# Mutating a nanobody against a Winogradskyella sorting domain

The target is a secretion system C-terminal sorting domain-containing protein from Winogradskyella psychrotolerans, and the sequence may cover just one domain. The site of interest is a beta strand and its neighboring loops.

Target: MNIYPNPVSDNLFISKPNSEVLDVVLYDIYGNSVLQQKTIGESVDVSILTEGIYFIEISSENGRRIQKIIKA

Starting nanobody (VHH, 126 residues): QVQLVESGGGLVQAGGSLRLSCAVSGRTSSIYVVGWFRQAPGKEREFVAGILWSSGGWYVADSAKGRFTISRDNAKNSVYLQMDSLKPEDTALYYCAAKRRSRGYSSRGAEEYHYWGQGTQVTVSS

Computed backbone of the complex, before any changes:
Amino acid sequence: MNIYPNPVSDNLFISKPNSEVLDVVLYDIYGNSVLQQKTIGESVDVSILTEGIYFIEISSENGRRIQKIIKA
Amino acid sequence: QVQLVESGGGLVQAGGSLRLSCAVSGRTSSIYVVGWFRQAPGKEREFVAGILWSSGGWYVADSAKGRFTISRDNAKNSVYLQMDSLKPEDTALYYCAAKRRSRGYSSRGAEEYHYWGQGTQVTVSS
Repeated sequence: MNIYPNPVSDNLFISKPNSEVLDVVLYDIYGNSVLQQKTIGESVDVSILTEGIYFIEISSENGRRIQKIIKA
Repeated sequence: QVQLVESGGGLVQAGGSLRLSCAVSGRTSSIYVVGWFRQAPGKEREFVAGILWSSGGWYVADSAKGRFTISRDNAKNSVYLQMDSLKPEDTALYYCAAKRRSRGYSSRGAEEYHYWGQGTQVTVSS
């Protein structure tokens, strides 16, 4: 699973080998959730977020991954 | 032009639930975000929750987290605010609002929203 681009301005793309349902949550540096989305490999529109550092959590029935994202 | 019509407000006891609806019509292709705001007597309009029109990504104010859920029905061009565990402090006039795509500094500021409904009253008694 790959998440790009980073830094991101408008859309994050999630590249994965299957079409499982993903629960996506972005957190600010204080741990507050600032955006949530359920998707099957669609992009995540982050254009509403202010510039800064965020953490994206991607969860499915097969596991969970957290990655730092820089919003430009 | 975009038109927004709220419904579902009313009187409810503390701990109860209400579901607000916002029917969206007009040039809906220009809509980027639909949000719910509320205004209690003597207070400024306050952001409650927002949903991205095309992707369905959502975000909620801290005061609403865990209690309110925003959703969209694409077939009906409608946005819903499910309000659970209501408190007297939630008493307010609730507005549906929509904004066009912009590079503004905030998706939560009322001044960023271009289209507004007339509001629906929610009253929570103790």

The strand runs from target V34 to K38, with S33, S43, D45, S47 and I48 in the loops. Numbering is sequential along each chain rather than by an antibody scheme. However believable they look, the structures and binding effects here are computed, not measured.

Each design is built on, and compared with, the best so far: the incumbent. Mutations are always in the nanobody.

## Y32F + S107L

Y32 in CDR1 loses its hydroxyl, and S107 in CDR3 becomes leucine. Neither has known contacts, because the starting nanobody cannot be placed reliably on the target. Predicted affinity falls, and both mutations are dropped. The placement stays uncertain, so contacts offer no explanation.

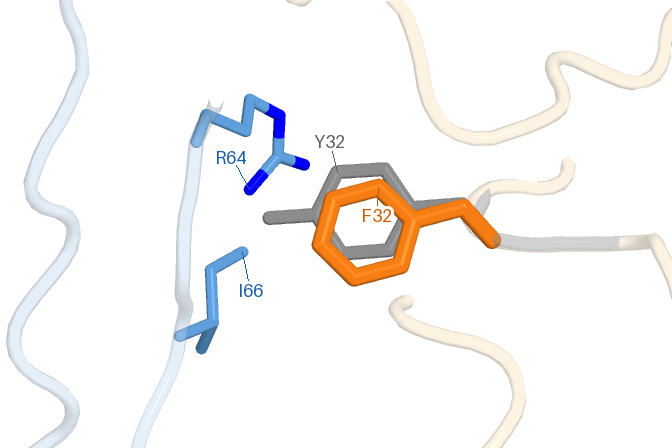
Y32F near target R64 and I66, with the old binder overlaid on the new pose (old side chain gray, new orange, target residues blue). Only one of the repeated predictions is pictured each time, with dashes for its possible hydrogen bonds; the text goes by what most predictions agree on, which may be fewer bonds.

## Y59F + Y105N

Two tyrosines of the still unplaced nanobody change, Y59 in CDR2 and Y105 in CDR3. The design is far more likely to bind, by the model, and becomes the incumbent.

A defined pose appears, with F59 against target L35 and I48, and N105 just reaching I48. Removing a hydroxyl may suit that greasy patch, and a smaller residue at 105 may let CDR3 approach, but the two effects cannot be separated.

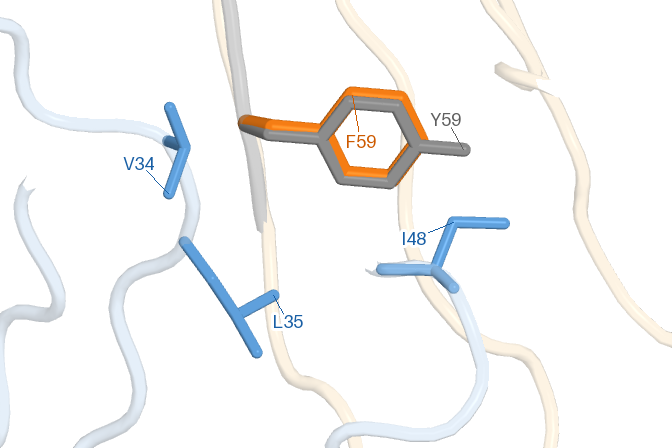
Y59F with target V34, L35 and I48.

## R101N

R101 in CDR3 forms a salt bridge with target D10. With asparagine there, the modelled interaction gets much weaker, and the mutation is discarded. No reliable pose remains. Asparagine is short and neutral, so it probably cannot replace arginine's long reach to a carboxylate.

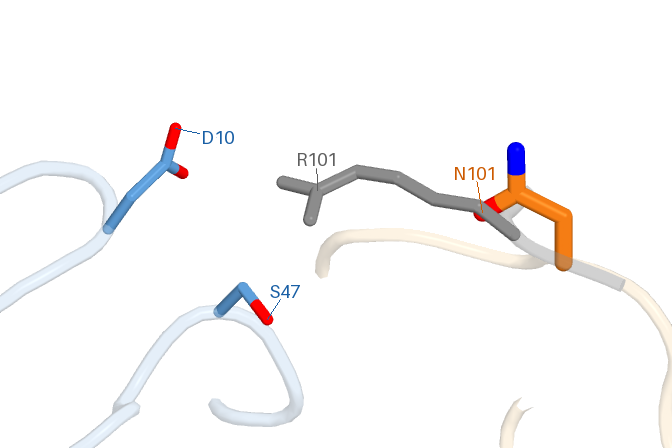
R101N with target D10 and S47.

## S55T

S55 in CDR2 grazes target Q37 and D45, and threonine adds one methyl group. Predicted affinity falls sharply, so serine stays.

T55 makes the same light contacts, but its surroundings shift. Nanobody R101 trades target D10 for D45 and S47, L52 leaves target I48, and framework K65 loses its hydrogen bond to target S33. The cost may lie in that rearrangement.

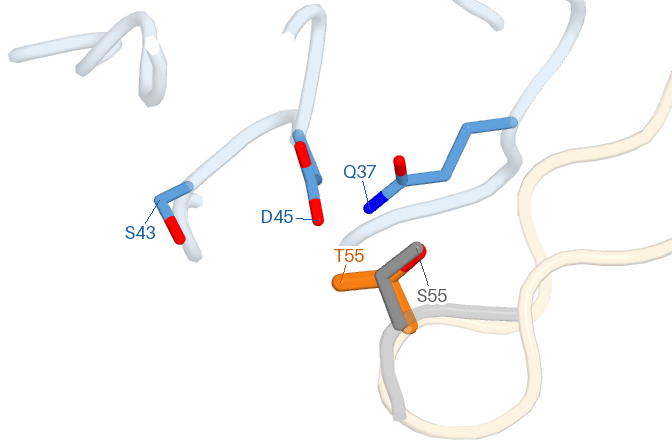
S55T with target Q37, S43 and D45.

## G104E

G104 in CDR3 has no lasting contact with the target. Glutamate makes the design less likely to bind, by the model, and is not kept.

E104 finds no partner either. Nanobody R101 again moves from D10 to D45 and S47, and L52 loses I48. An indirect effect is plausible, since glycine permits loop shapes that other residues resist.

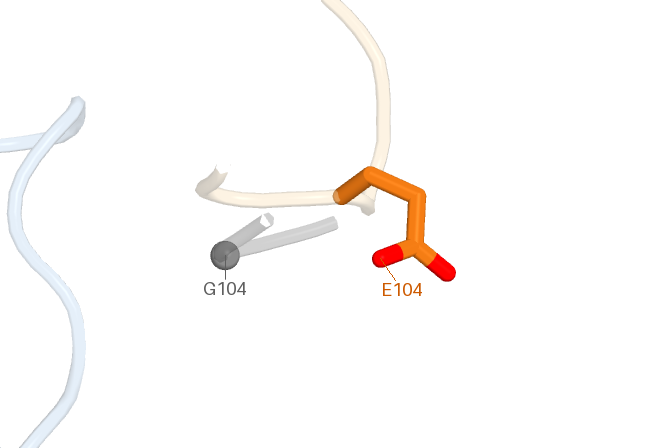
G104E, with no target residue near enough to draw.

## G57V + S107L

G57 in CDR2 lies lightly against target L35, Q36 and Q37, while S107 rests on I48. Both become larger and hydrophobic. The modelled interaction weakens greatly, and the incumbent stands.

The model can no longer settle on a pose. A branched valine could crowd the target strand, though leucine may share the blame.

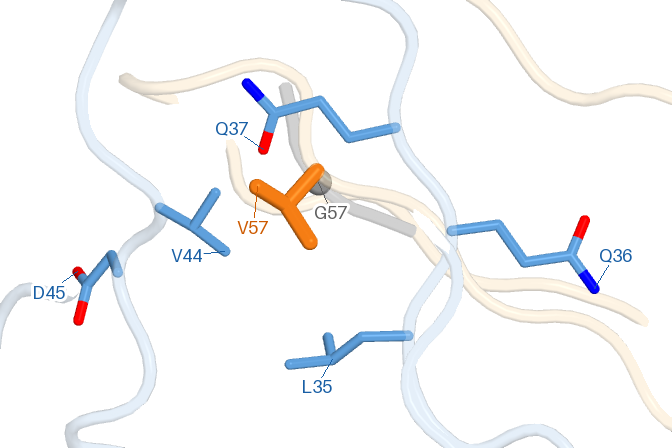
G57V with target L35, Q36, Q37, V44 and D45.

## L52P

L52 in CDR2 sits against target D45 and I48. Proline brings a steep fall in predicted affinity and is rejected. The pose becomes uncertain, probably because proline both removes leucine's reach and constrains the backbone leading into the loop.

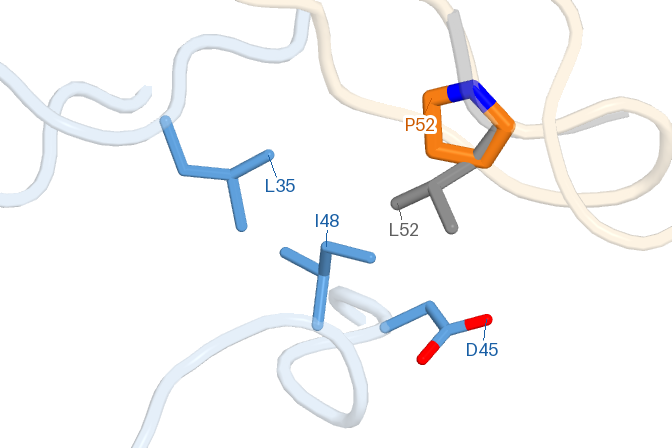
L52P overlaid on the earlier design's pose, with target L35, D45 and I48.

## S55G + W58Q

S55 only brushes target Q37 and D45. Its CDR2 neighbor W58 lies across Q36 and Q37 and makes a backbone-to-backbone hydrogen bond with Q36. By the model, this pair is far less likely to bind, and neither mutation survives.

There is no dependable pose to inspect. Glutamine could still make the backbone bond, so the missing indole is a reasonable suspect, as is extra flexibility from glycine.

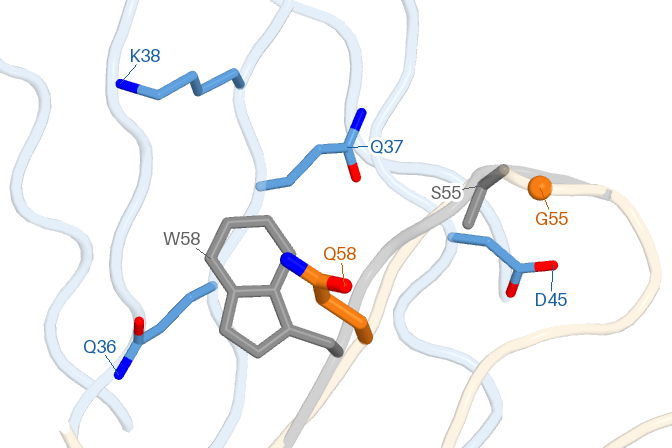
W58Q and S55G with target Q36, Q37, K38 and D45.

## S55K + S107R

Positive charges replace S55, at the edge of target Q37 and D45, and S107, which contacts I48. Predicted affinity is about unchanged, and the incumbent stays.

K55 hydrogen-bonds to target S43 and leans on D45, which also gains nanobody Y32 and R101 as partners. However, R107 has no stable contact, L52 and F59 both leave target I48, and R101 gives up D10. Polar gains seem to offset hydrophobic losses.

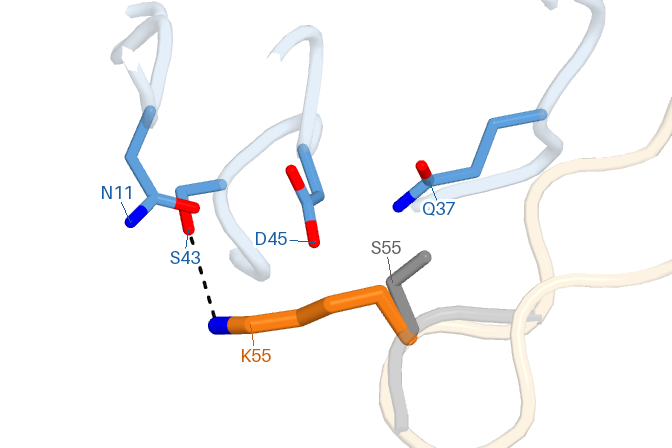
S55K with target N11, Q37, S43 and D45.

## S107F

S107, beside target I48, now becomes phenylalanine with no other change. The modelled interaction gets stronger, making this the new incumbent.

F107 covers both L35 and I48. Nanobody F59 leaves those residues for target V34, and Y32 gains packing and a hydrogen bond with D45, while K65 loses a bond to the S33 backbone. The ring probably buries the hydrophobic patch better than serine can.

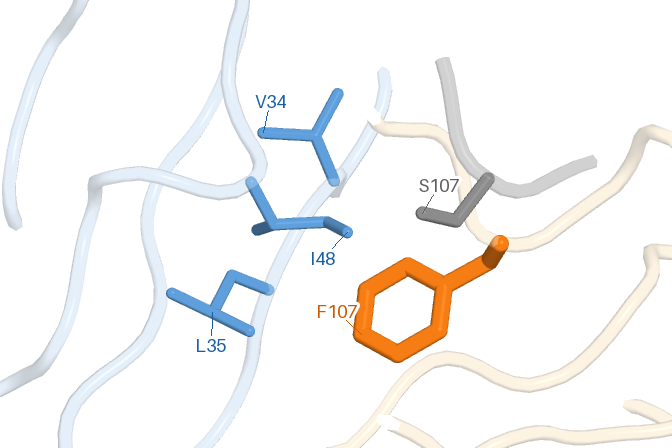
S107F with target V34, L35 and I48.

## G57S + F107W

G57 skims target L35, Q36 and Q37, and F107 covers L35 and I48. With both enlarged, the design is about as likely to bind, by the model, so neither change is adopted.

S57 contacts L35 and hydrogen-bonds to Q37 and the D45 backbone. W107 keeps I48 and bonds to the V34 backbone, while nanobody S55 and W58 add bonds to D45 and Q36, respectively. But Y32 loses D45, as does R101, which pairs with it in this incumbent. The new hydrogen bonds apparently just compensate for what is displaced.

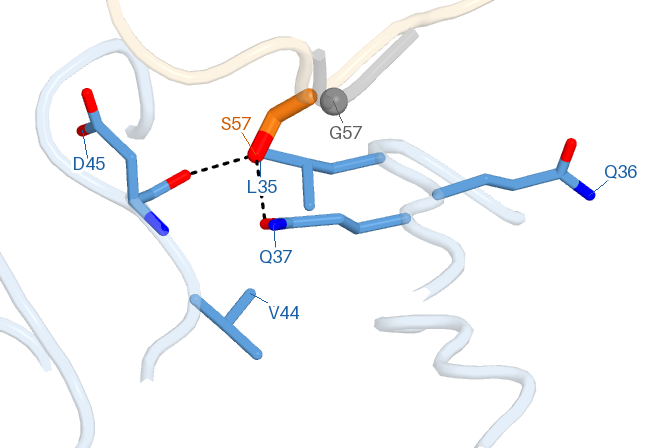
G57S with target L35, Q36, Q37, V44 and D45.

## W58Q + F59Y

W58 holds target Q36 and Q37, and F59 now rests on S33 and V34. One becomes glutamine and the other reverts to tyrosine. Predicted affinity drops a long way, and the pair is set aside.

The defined pose disappears, as it does in the other design containing W58Q. That suggests the tryptophan matters, although the restored hydroxyl could also hurt.

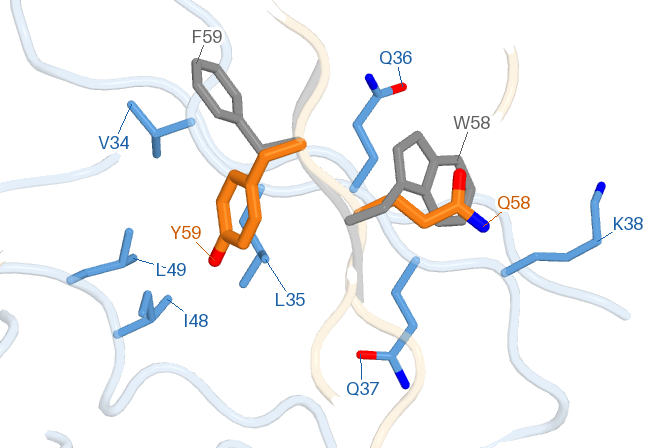
F59Y and W58Q overlaid on the earlier design's pose, with target V34, L35, Q36, Q37, K38, I48 and L49.

## G57H

Histidine replaces G57, which lightly contacts target L35, Q36 and Q37. The modelled interaction becomes far weaker, and glycine is retained. The nanobody has no reliable placement, probably because a gap that admits serine cannot hold a ring.

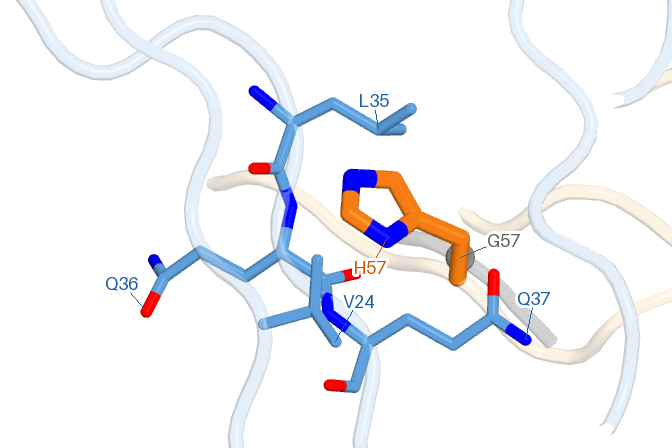
G57H overlaid on the earlier design's pose, with target V24, L35, Q36 and Q37.

## W58F + F107S

W58, over target Q36 and Q37, takes a smaller ring, and F107, over L35 and I48, returns to serine. The result is much less likely to bind, by the model, and is not carried forward.

F58 preserves its backbone bond and packing with Q36 but loses Q37, and S107 hardly reaches I48. Nanobody F59 slides from V34 back to I48, K65 regains the S33 backbone, and Y32 loses D45. Reverting 107 undoes a known predicted gain, so the cost of W58F alone is unclear.

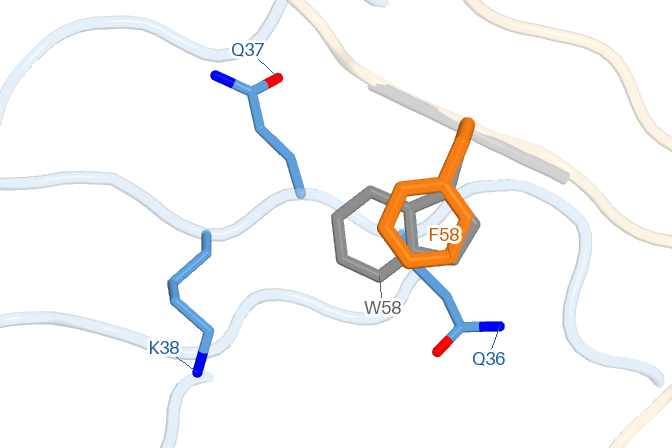
W58F with target Q36, Q37 and K38.

## G57D

G57, close to target L35, Q36 and Q37, becomes aspartate. Predicted affinity falls heavily and the pose is no longer defined, leaving the incumbent in place. Crowding would fit the valine and histidine results too, and a negative charge near target D45 may add to the penalty.

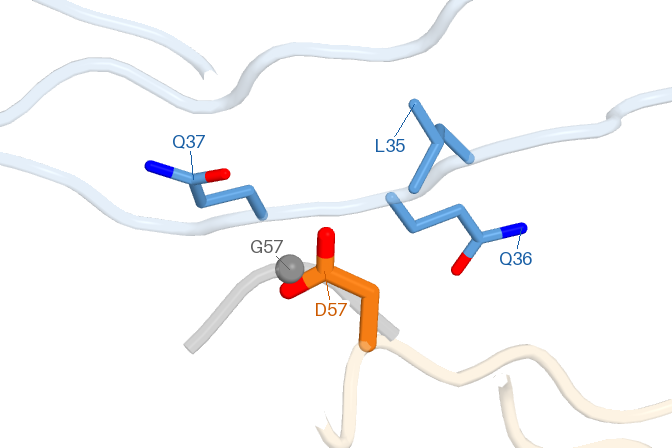
G57D with target L35, Q36 and Q37.

## S55P

Proline replaces S55 and its glancing contacts with target Q37 and D45. The modelled interaction is much weaker, so the mutation goes no further. No trustworthy pose emerges. With so little contact to lose, distortion of CDR2 is the likelier cause.

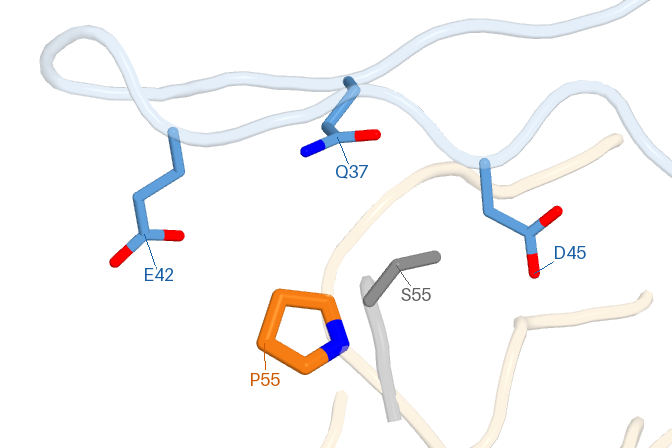
S55P overlaid on the earlier design's pose, with target Q37, E42 and D45.

## S55T + R108K

S55 still sits at the fringe of target Q37 and D45, while R108 in CDR3 makes no persistent contact. Predicted affinity rises, and this design takes over as incumbent.

T55 adds only a faint contact with target S43, and K108 has no steady partner, so the contacts do not explain the gain. S55T alone is strongly unfavorable on the earlier incumbent. The difference could come from F107, from K108 or from both.

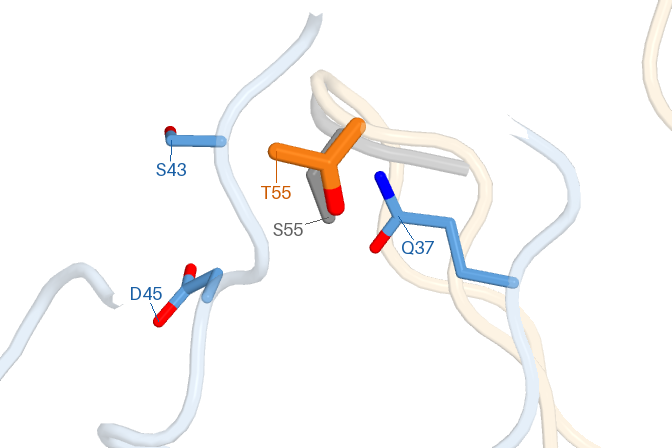
S55T with target Q37, S43 and D45.

## What this target wants from a binder

The best design carries S55T + Y59F + Y105N + S107F + R108K. It has a confidently predicted interface and is far more likely to bind, by the model, than the starting nanobody.

Final sequence: QVQLVESGGGLVQAGGSLRLSCAVSGRTSSIYVVGWFRQAPGKEREFVAGILWSTGGWFVADSAKGRFTISRDNAKNSVYLQMDSLKPEDTALYYCAAKRRSRGNSFKGAEEYHYWGQGTQVTVSS

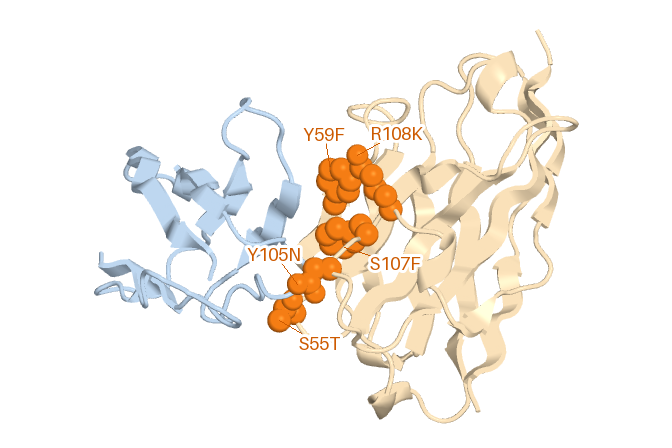
The final complex, with the target pale blue, the nanobody pale orange and side chains that differ from the start as orange spheres.

The predictions favor hydrophobic cover for target L35 and I48. Nanobody F107 spans both and is the only mutation shown to help on its own, while L52 lies against I48 and D45. Along the target strand they favor aromatics: W58 over Q36 and Q37, with its backbone bond to Q36, and F59 over S33 and V34. Framework K65 adds a hydrogen bond to S33.

Around target D45 and S47, they favor positive charge and hydrogen-bond donors. Nanobody R101 forms a salt bridge with D45 and bonds to S47. Y32 bonds to both and to the I48 backbone, and N105 bonds to the S47 backbone while resting against I48.

The predictions argue for keeping position 57 tiny, with glycine or possibly serine. They disfavor proline at 52 or 55, asparagine in place of R101, glutamate at 104 and probably anything smaller than tryptophan at 58. The effect of threonine at 55 depends on the rest of the sequence, so it is best judged in combination.